Designing an antibody against a mycobacterial DUF4242 protein

The starting design is an antibody Fv that rests on its target, a DUF4242 domain-containing protein from an unclassified Mycobacterium, mainly through two heavy-chain loops, CDR-H2 and CDR-H3. Nothing here is measured: all structures and outcomes are computed predictions.

Target sequence: MDASVDCVSCYFAEWYLANLTQDAVERLVTRLQAALENSDGEFSVVRLVGAVAVPEDEVFYGVFAATSPESVTEVCERIGMPPGRLTASVGAWFASA

Starting design: VH: QVQLVQSGAEVKKPGSSVKVSCKASGGSISKLVISWVRQAPGQGLEWMGWIGNLFDLTNYAQKFQGRVIITADESSNTAYMELNSLKSEDTAVYYCAKYGWTVDRRSDYYWIYYLDIWGQGTMVTVSS VL: DIVLTQTPLSLPVSLGDQASISCRSSQSLDNSYGANYLHWYLQKPGQSPKLLIYKVSKRASGVPDRFSGSGSGTDFTLKISRVEAEDLGVYFCSQATFKPTETFGAGTKLELK

In silico complex, binder last:
């Protein structure tokens, strides 16, 4: 993952999902990344930068780096399960452990 | 245009199981979220659960938890609903339906889900 | 869980009448997270249900403007300004959350007197 400072034009997506066990979250992230990589090039400008699951809130969050909000919404809709919400123009910073 | 075609009517004995199929055409089931809804004769609609195949996720209504199994098979482009331990009150028309959505654009983007395309229904009769 | 209560359960009309159908939610649908939306479906005799109104007041594609939806909080209404024969059937209100699940009202049968 690149330095968090470079993510000032990121997009914050929220999926509202029940039963977010550790295994389910890992499968979600893997399948989402695979869907982005297996696109016909329409997803080449969109990267999944990070993900956070909050099982008690029934929410899975994805942080995307992209050139436009439209490219993120297109990706989300084309994978067949769009998020409930997308917030544009977020910054994201991930501290090293 | 996605279309959903369901398997034919079934007559079942109490205590047995039924498995209803829902074949998609005009789109890949791997990109659909499929819901199952039933309607007893002269009664309203009762949601049973859904499957989102891309994320391999299911969610079942509490009433059916433990009796219903919803699956999908990408190779046949077909979703299935299996209902176990059948009782006479399970006599109903069973529908599959795919979710559609629209985007509500305010300061953020919101997806609003609804049941878009419905199968023709499958009558399941449970009688001794 | 949210319970939707529709009234009336049966609504006899003459063609050309105005019709009004109520849906009351057990909990407010005014959610600051924008997740709780009320929809209306029409099931014509012998057919599968079809989306009629989404997000309280938005008509689905091809739905004529004689249909209007309104409401907020716990109280929602579907109105038909002039009932036509093709409008007969059972009307269901439905609540969707931020996830793709559905809760249905019991239905209101719109039928000829």
């Amino acid at each position: 993952m690149d330095a968090s400072v470079d993510c000032v034009s990121c997009y914050f997506a929220e999926w509202y999902l029940a039963n977010l066990t550790q295994d389910a979250v890992e499968r979600l992230v893997t399948r989402l990344q695979a869907a982005l990589e297996n696109s016909d090039g329409e997803f080449s400008v969109v990267r999944l930068v990070g993900a956070v699951a909050v099982p008690e809130d029934e929410v899975f969050y994805g942080v995307f780096a992209a050139t436009s909000p439209e490219s993120v919404t297109e990706v989300c809709e084309r994978i067949g399960m769009p998020p409930g919400r997308l917030t544009a123009s977020v910054g994201a910073w991930f501290a090293s452990a | 245009q996605v279309q959903l075609v369901q398997s034919g009517a079934e007559v079942k004995k109490p205590g047995s199981s039924v498995k209803v199929s829902c074949k998609a055409s005009g789109g890949s089931i791997s990109k659909l979220v499929i819901s199952w809804v039933r309607q007893a004769p002269g009664q309203g609609l009762e949601w049973m659960g859904w499957i989102g195949n891309l994320f391999d996720l299911t969610n079942y209504a509490q009433k059916f938890q433990g009796r219903v199994i919803i699956t999908a098979d990408e190779s046949s482009n077909t979703a299935y609903m299996e209902l176990n331990s059948l009782k006479s009150e399970d006599t109903a028309v069973y529908y599959c339906a795919k979710y559609g959505w629209t985007v509500d654009r305010r300061s953020d983007y919101y997806w609003i889900y609804y049941l878009d395309i419905w199968g023709q229904g499958t009558m399941v009769t449970v009688s001794s | 869980d949210i319970v939707l209560t529709q009234t009336p359960l049966s609504l006899p009309v003459s063609l050309g009448d105005q019709a009004s159908i109520s849906c009351r939610s057990s909990q407010s649908l005014d959610n600051s997270y924008g997740a709780n939306y009320l929809h209306w479906y029409l099931q014509k005799p012998g057919q599968s249900p079809k989306l009629l109104i989404y997000k309280v007041s938005k008509r689905a594609s091809g739905v004529p403007d004689r249909f209007s939806g309104s409401g907020s909080g716990t109280d929602f209404t579907l109105k038909i300004s002039r009932v036509e024969a093709e409008d007969l059937g059972v009307y269901f209100c439905s609540q969707a959350t931020f996830k793709p699940t559905e809760t249905f009202g019991a239905g209101t049968k719109l039928e000829l007197k």

Numbering is sequential along each chain. Heavy-chain L54 and F55, in CDR-H2, meet a greasy patch formed by target L28, I79 and M81. CDR-H3 lies against target P82 and pairs with the strand that follows, while light-chain F98 touches target Y16. Each candidate is built from the running best and compared with it.

What are heavy-chain L54D, Y109Q and W111K, with light-chain F98Y, likely to do to binding? Likely diminish it greatly. The model cannot place this candidate reliably. Heavy-chain W111 originally spreads across target T73, P82, P83, R85 and L86 and hydrogen-bonds to E77. A thin, charged lysine seems a poor substitute, though the other mutations may share the blame.

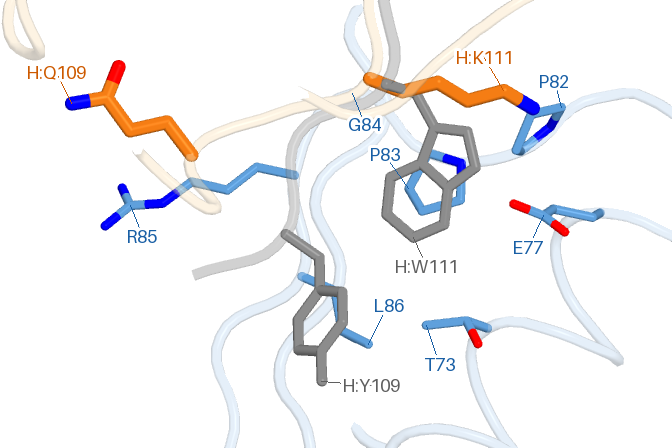
Heavy-chain W111K and Y109Q, overlaid on the earlier pose near target E77, P82 and L86, with old side chains gray, new ones orange and target residues blue. In every panel, a dashed line is a polar contact in that particular model; the text goes by what most predictions agree on, which may be fewer bonds.

Briefly, what about heavy-chain W101S? It is predicted to impair binding severely, leaving no trustworthy pose. This CDR-H3 tryptophan covers target E77, G80 and P82. Serine is probably too small to replace a ring lying flat on glycine and proline.

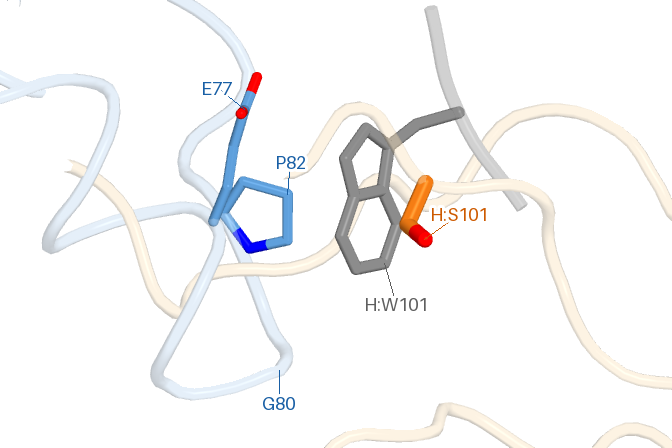
Heavy-chain W101S, overlaid on the earlier pose beside target E77, G80 and P82.

Are heavy-chain L54P, Y109N and Y113V, with light-chain K99P, predicted to improve on the running best? No, they are a long step backward, with an uncertain pose. Heavy-chain Y109 and Y113 originally rest on target P69 and P82, and L54 makes a backbone hydrogen bond to target R31. Removing the rings or stiffening CDR-H2 could each hurt.

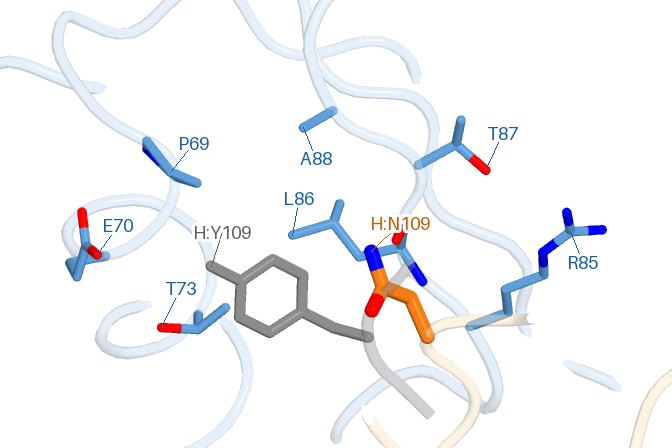
Heavy-chain Y109N, overlaid on the earlier pose near target P69, E70 and L86.

Could heavy-chain L54I and D108N weaken the interaction? Yes, they likely weaken it. I54 still touches target I79 but loses the bond to R31. In CDR-H3, neutral N108 keeps target T87 but gives up the salt bridge to R85, and heavy-chain Y110 loses its hydrogen bond to that arginine. A new bond from heavy-chain Y109 to target E70 apparently cannot compensate.

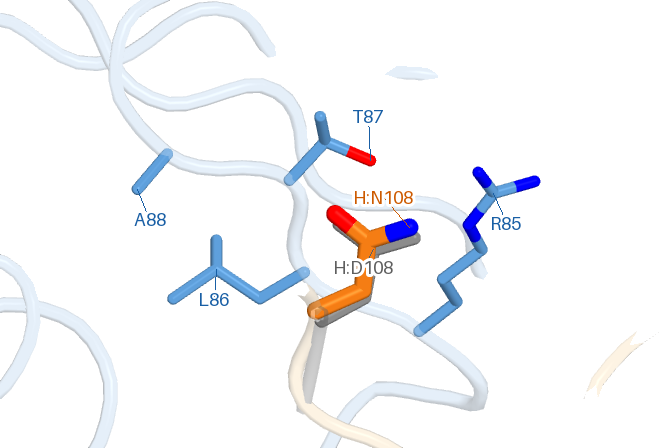
Heavy-chain D108N beside target R85 and T87.

Would ordering heavy-chain K31Y, L54D, F55Y and W111D give you a better binder? No, a much worse one is expected, with no dependable pose. K31 only grazes the target, but the other mutations add polarity at packed positions. In the original pose, D111 would also bring a negative charge near target E77.

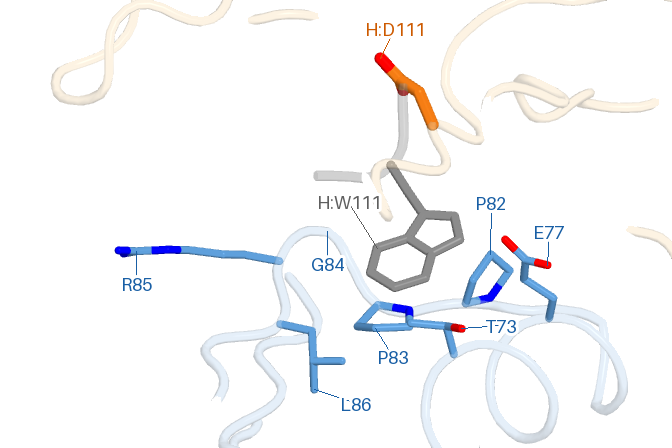
Heavy-chain W111D, overlaid on the earlier pose near target T73, E77 and P82.

What is heavy-chain F55L likely to do to binding? Likely enhance it, and this candidate becomes the running best. Phenylalanine touches target L28, I79 and M81. Leucine keeps L28, leans against R31 and forms a backbone hydrogen bond to R27. The smaller, still hydrophobic side chain seems to let CDR-H2 settle against this helix.

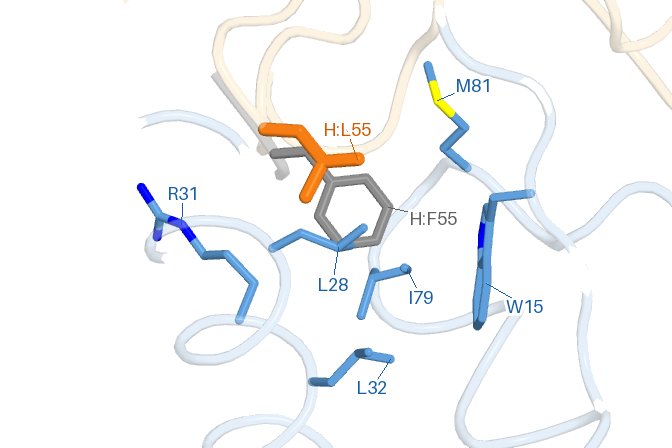
Heavy-chain F55L among target L28, R31, I79 and M81.

In short, how do heavy-chain S107E and Y113F affect binding? No real effect is predicted, so the running best stands. In CDR-H3, S107 has no lasting contact, and E107 only brushes target A88. F113 loses the tyrosine's hydrogen bonds to the backbone of target P82 and P83 but stays on P82, suggesting that the ring matters more than the hydroxyl.

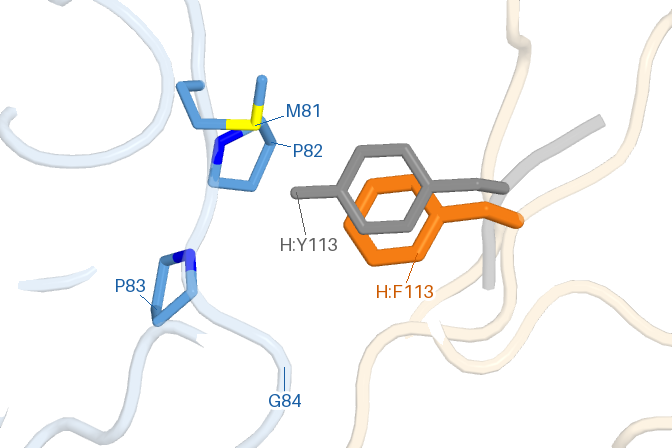
Heavy-chain Y113F beside target P82 and P83.

Is the candidate with heavy-chain G52K and Y113F predicted to beat the running best? Yes, it is an improvement, and both mutations are carried forward. G52 hardly reaches target M81, whereas lysine lies against M81 and L17, presumably using its hydrocarbon stem. Heavy-chain L54 and L55 gain packing on those same residues while losing their backbone bonds, and heavy-chain D56 comes close to the like-charged target D23. F113 again keeps P82. The lysine is the likelier source of the gain, but it is never tried alone.

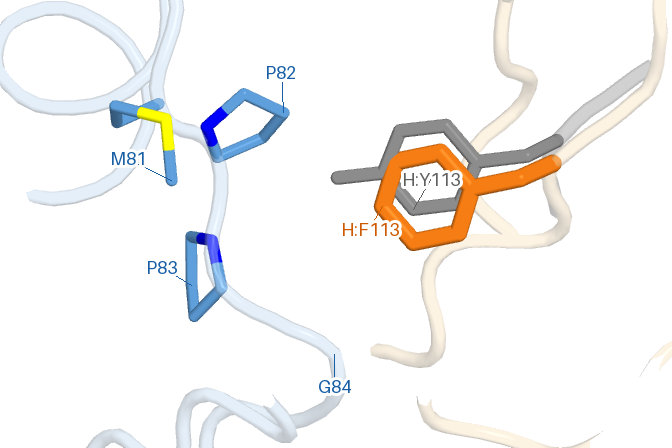
Heavy-chain Y113F next to target M81, P82 and P83.

Could heavy-chain W111F loosen the hold on the target? Yes, it likely does. Phenylalanine keeps target T73, P82 and P83 and the backbone pairing with G84, but no longer reaches R85 or L86. It also lacks the ring NH needed to hydrogen-bond to E77. This site appears to reward both tryptophan's breadth and its donor.

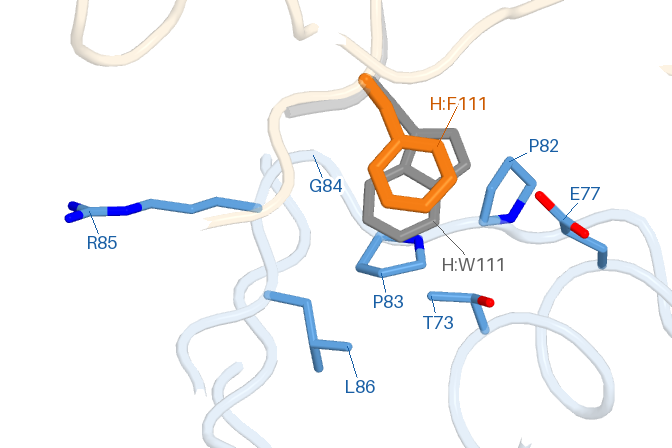
Heavy-chain W111F among target E77, P82, R85 and L86.

Would ordering light-chain F98G get you a better binder? No, a roughly equivalent one is expected, and the mutation is not kept. Glycine gives up nearly all of this CDR-L3 contact with target Y16. Meanwhile, heavy-chain Y110 gains a hydrogen bond to target R85, and light-chain Y33 loses touch with it. The phenylalanine ring seems dispensable.

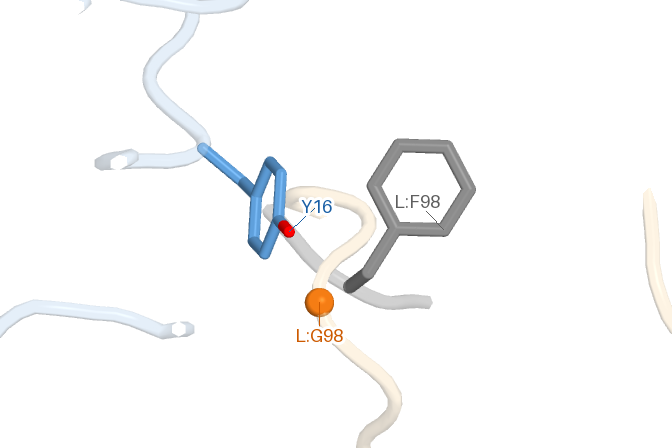
Light-chain F98G beside target Y16.

What are heavy-chain V33I and S107E, with light-chain A35P and F98P, likely to do to binding? Likely strengthen it, making this the running best. In CDR-H1, V33 has by now lost contact with target M81, and the longer isoleucine restores it. P98 packs on target Y16 as phenylalanine did, while E107 and P35, like their predecessors, make no lasting contact. Contacts with target N19 thin out. Better cover of M81 is a plausible reason for the gain, but no mutation is isolated.

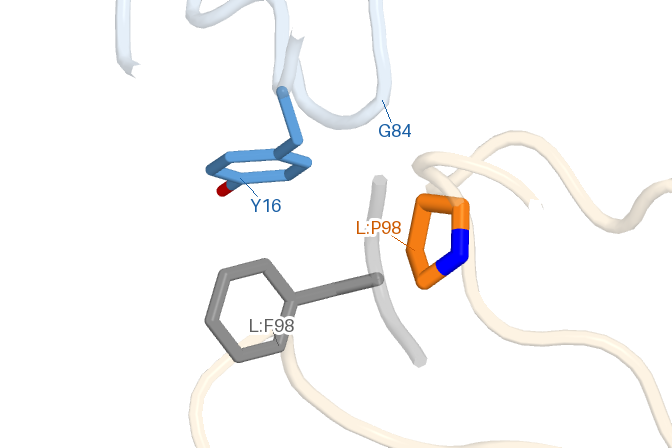
Light-chain F98P near target Y16 and G84.

Briefly, what of heavy-chain T58A, V103M and Y110L, with light-chain P98L? They are predicted to impair binding and are dropped. A58 keeps the backbone bond to target N19, L110 stays on R85, L98 stays on Y16, and M103 newly reaches T73. These contacts do not explain the decline, although elsewhere heavy-chain I33, W50 and L55 slip off target M81, A18 and A24, respectively.

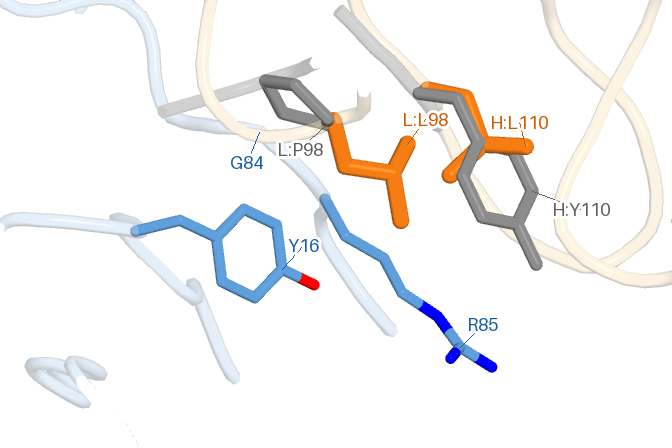
Heavy-chain Y110L and light-chain P98L near target Y16 and R85.

Is heavy-chain W101V predicted to improve on the running best? No, it is a step backward. Tryptophan here hydrogen-bonds to target E77 and covers G80 and P82, whereas valine only skims P82. Taken with the serine result, this suggests that the position needs a broad side chain and that hydrophobicity alone is insufficient.

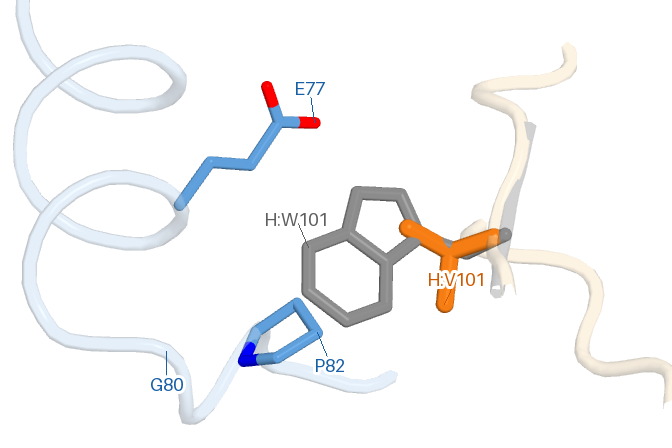
Heavy-chain W101V beside target E77, G80 and P82.

Could heavy-chain K52N and L55F weaken the interaction? Yes, that is the prediction. The shorter N52 leaves target M81 and only grazes G80. F55 keeps target L28 and M81 and adds R31, but loses leucine's contacts with L17, A24 and R27. Heavy-chain I33 also leaves M81. This fits the earlier preference for leucine, though either mutation could contribute.

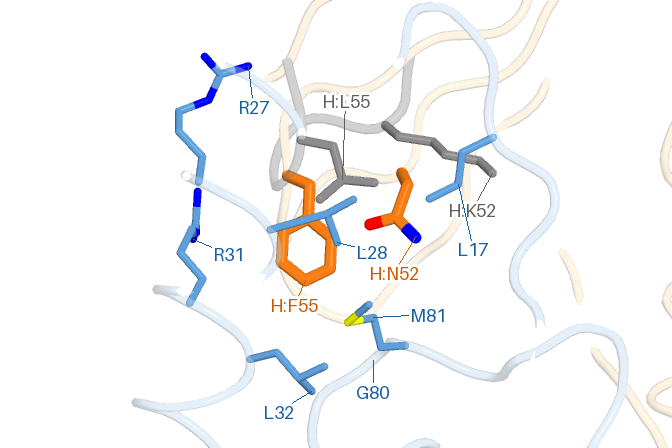
Heavy-chain K52N and L55F near target L17, L28 and M81.

Would ordering heavy-chain L54F, L55P, D56R and L57Q give you a better binder? No, a far worse one is expected. The pose shifts, and heavy-chain I33 and K52 both lose target M81. F54 adds target I79, but P55 gives up A24 and R27, and Q57 also leaves A24. R56 removes the like-charge pairing with target D23 yet finds no stable partner. Together, the mutations seem to unseat CDR-H2.

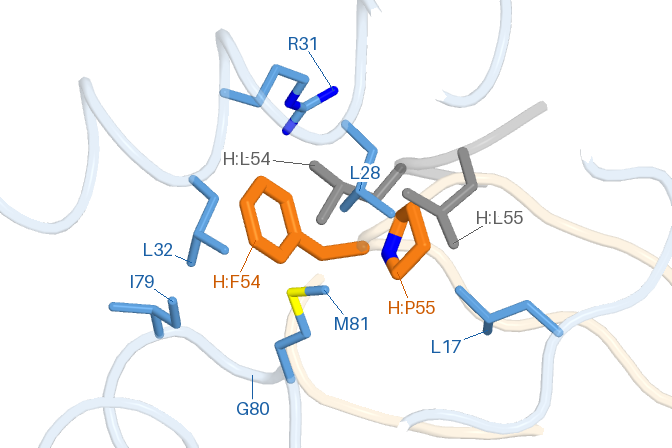
Heavy-chain L54F and L55P near target L28, R31 and M81.

What are heavy-chain L55Y, D56Q, V103P and Y109E likely to do to binding? Likely diminish it sharply. Y55 loses target L17, A24 and R27, much as phenylalanine did. Q56 lets go of R27, and P103 loses a faint contact with E77. E109 retains the backbone pairing with target L86 but loses the packing on P69 and the hydrogen bond to E70, which it might now repel. The damage cannot be pinned on one mutation.

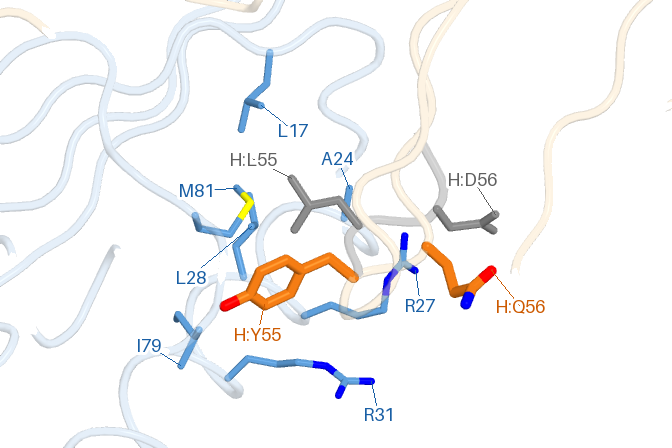
Heavy-chain L55Y and D56Q near target A24, R27 and L28.

The best design overall carries heavy-chain V33I, G52K, F55L, S107E and Y113F, with light-chain A35P and F98P. It is predicted to be far better than the start, and its interface is modelled with confidence.

Final design: VH: QVQLVQSGAEVKKPGSSVKVSCKASGGSISKLIISWVRQAPGQGLEWMGWIKNLLDLTNYAQKFQGRVIITADESSNTAYMELNSLKSEDTAVYYCAKYGWTVDRREDYYWIFYLDIWGQGTMVTVSS VL: DIVLTQTPLSLPVSLGDQASISCRSSQSLDNSYGPNYLHWYLQKPGQSPKLLIYKVSKRASGVPDRFSGSGSGTDFTLKISRVEAEDLGVYFCSQATPKPTETFGAGTKLELK

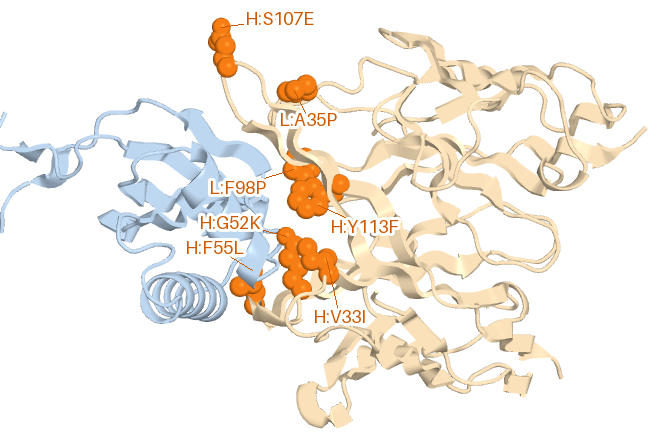
The final complex, with the target pale blue, the binder pale orange and side chains that differ from the start as orange spheres.

So what does this target want? The predictions most clearly favor tryptophans at heavy-chain 101 and 111, covering the region around target P82 and hydrogen-bonding to E77, and leucine at heavy-chain 55, against the helix bearing A24 and L28. On evidence from combined mutations, they also favor surrounding target M81 with heavy-chain I33, K52 and L54, keeping heavy-chain D108 opposite target R85, and keeping heavy-chain Y109 by target P69 and E70. Heavy-chain 113 appears to accept either phenylalanine or tyrosine, and light-chain 98 does not need a ring.

The predictions argue against shrinking either tryptophan or putting an aromatic ring at heavy-chain 55. Charges at heavy-chain 54, 109 or 111 and prolines at heavy-chain 54 or 55 are also best avoided, though these appear only alongside other mutations.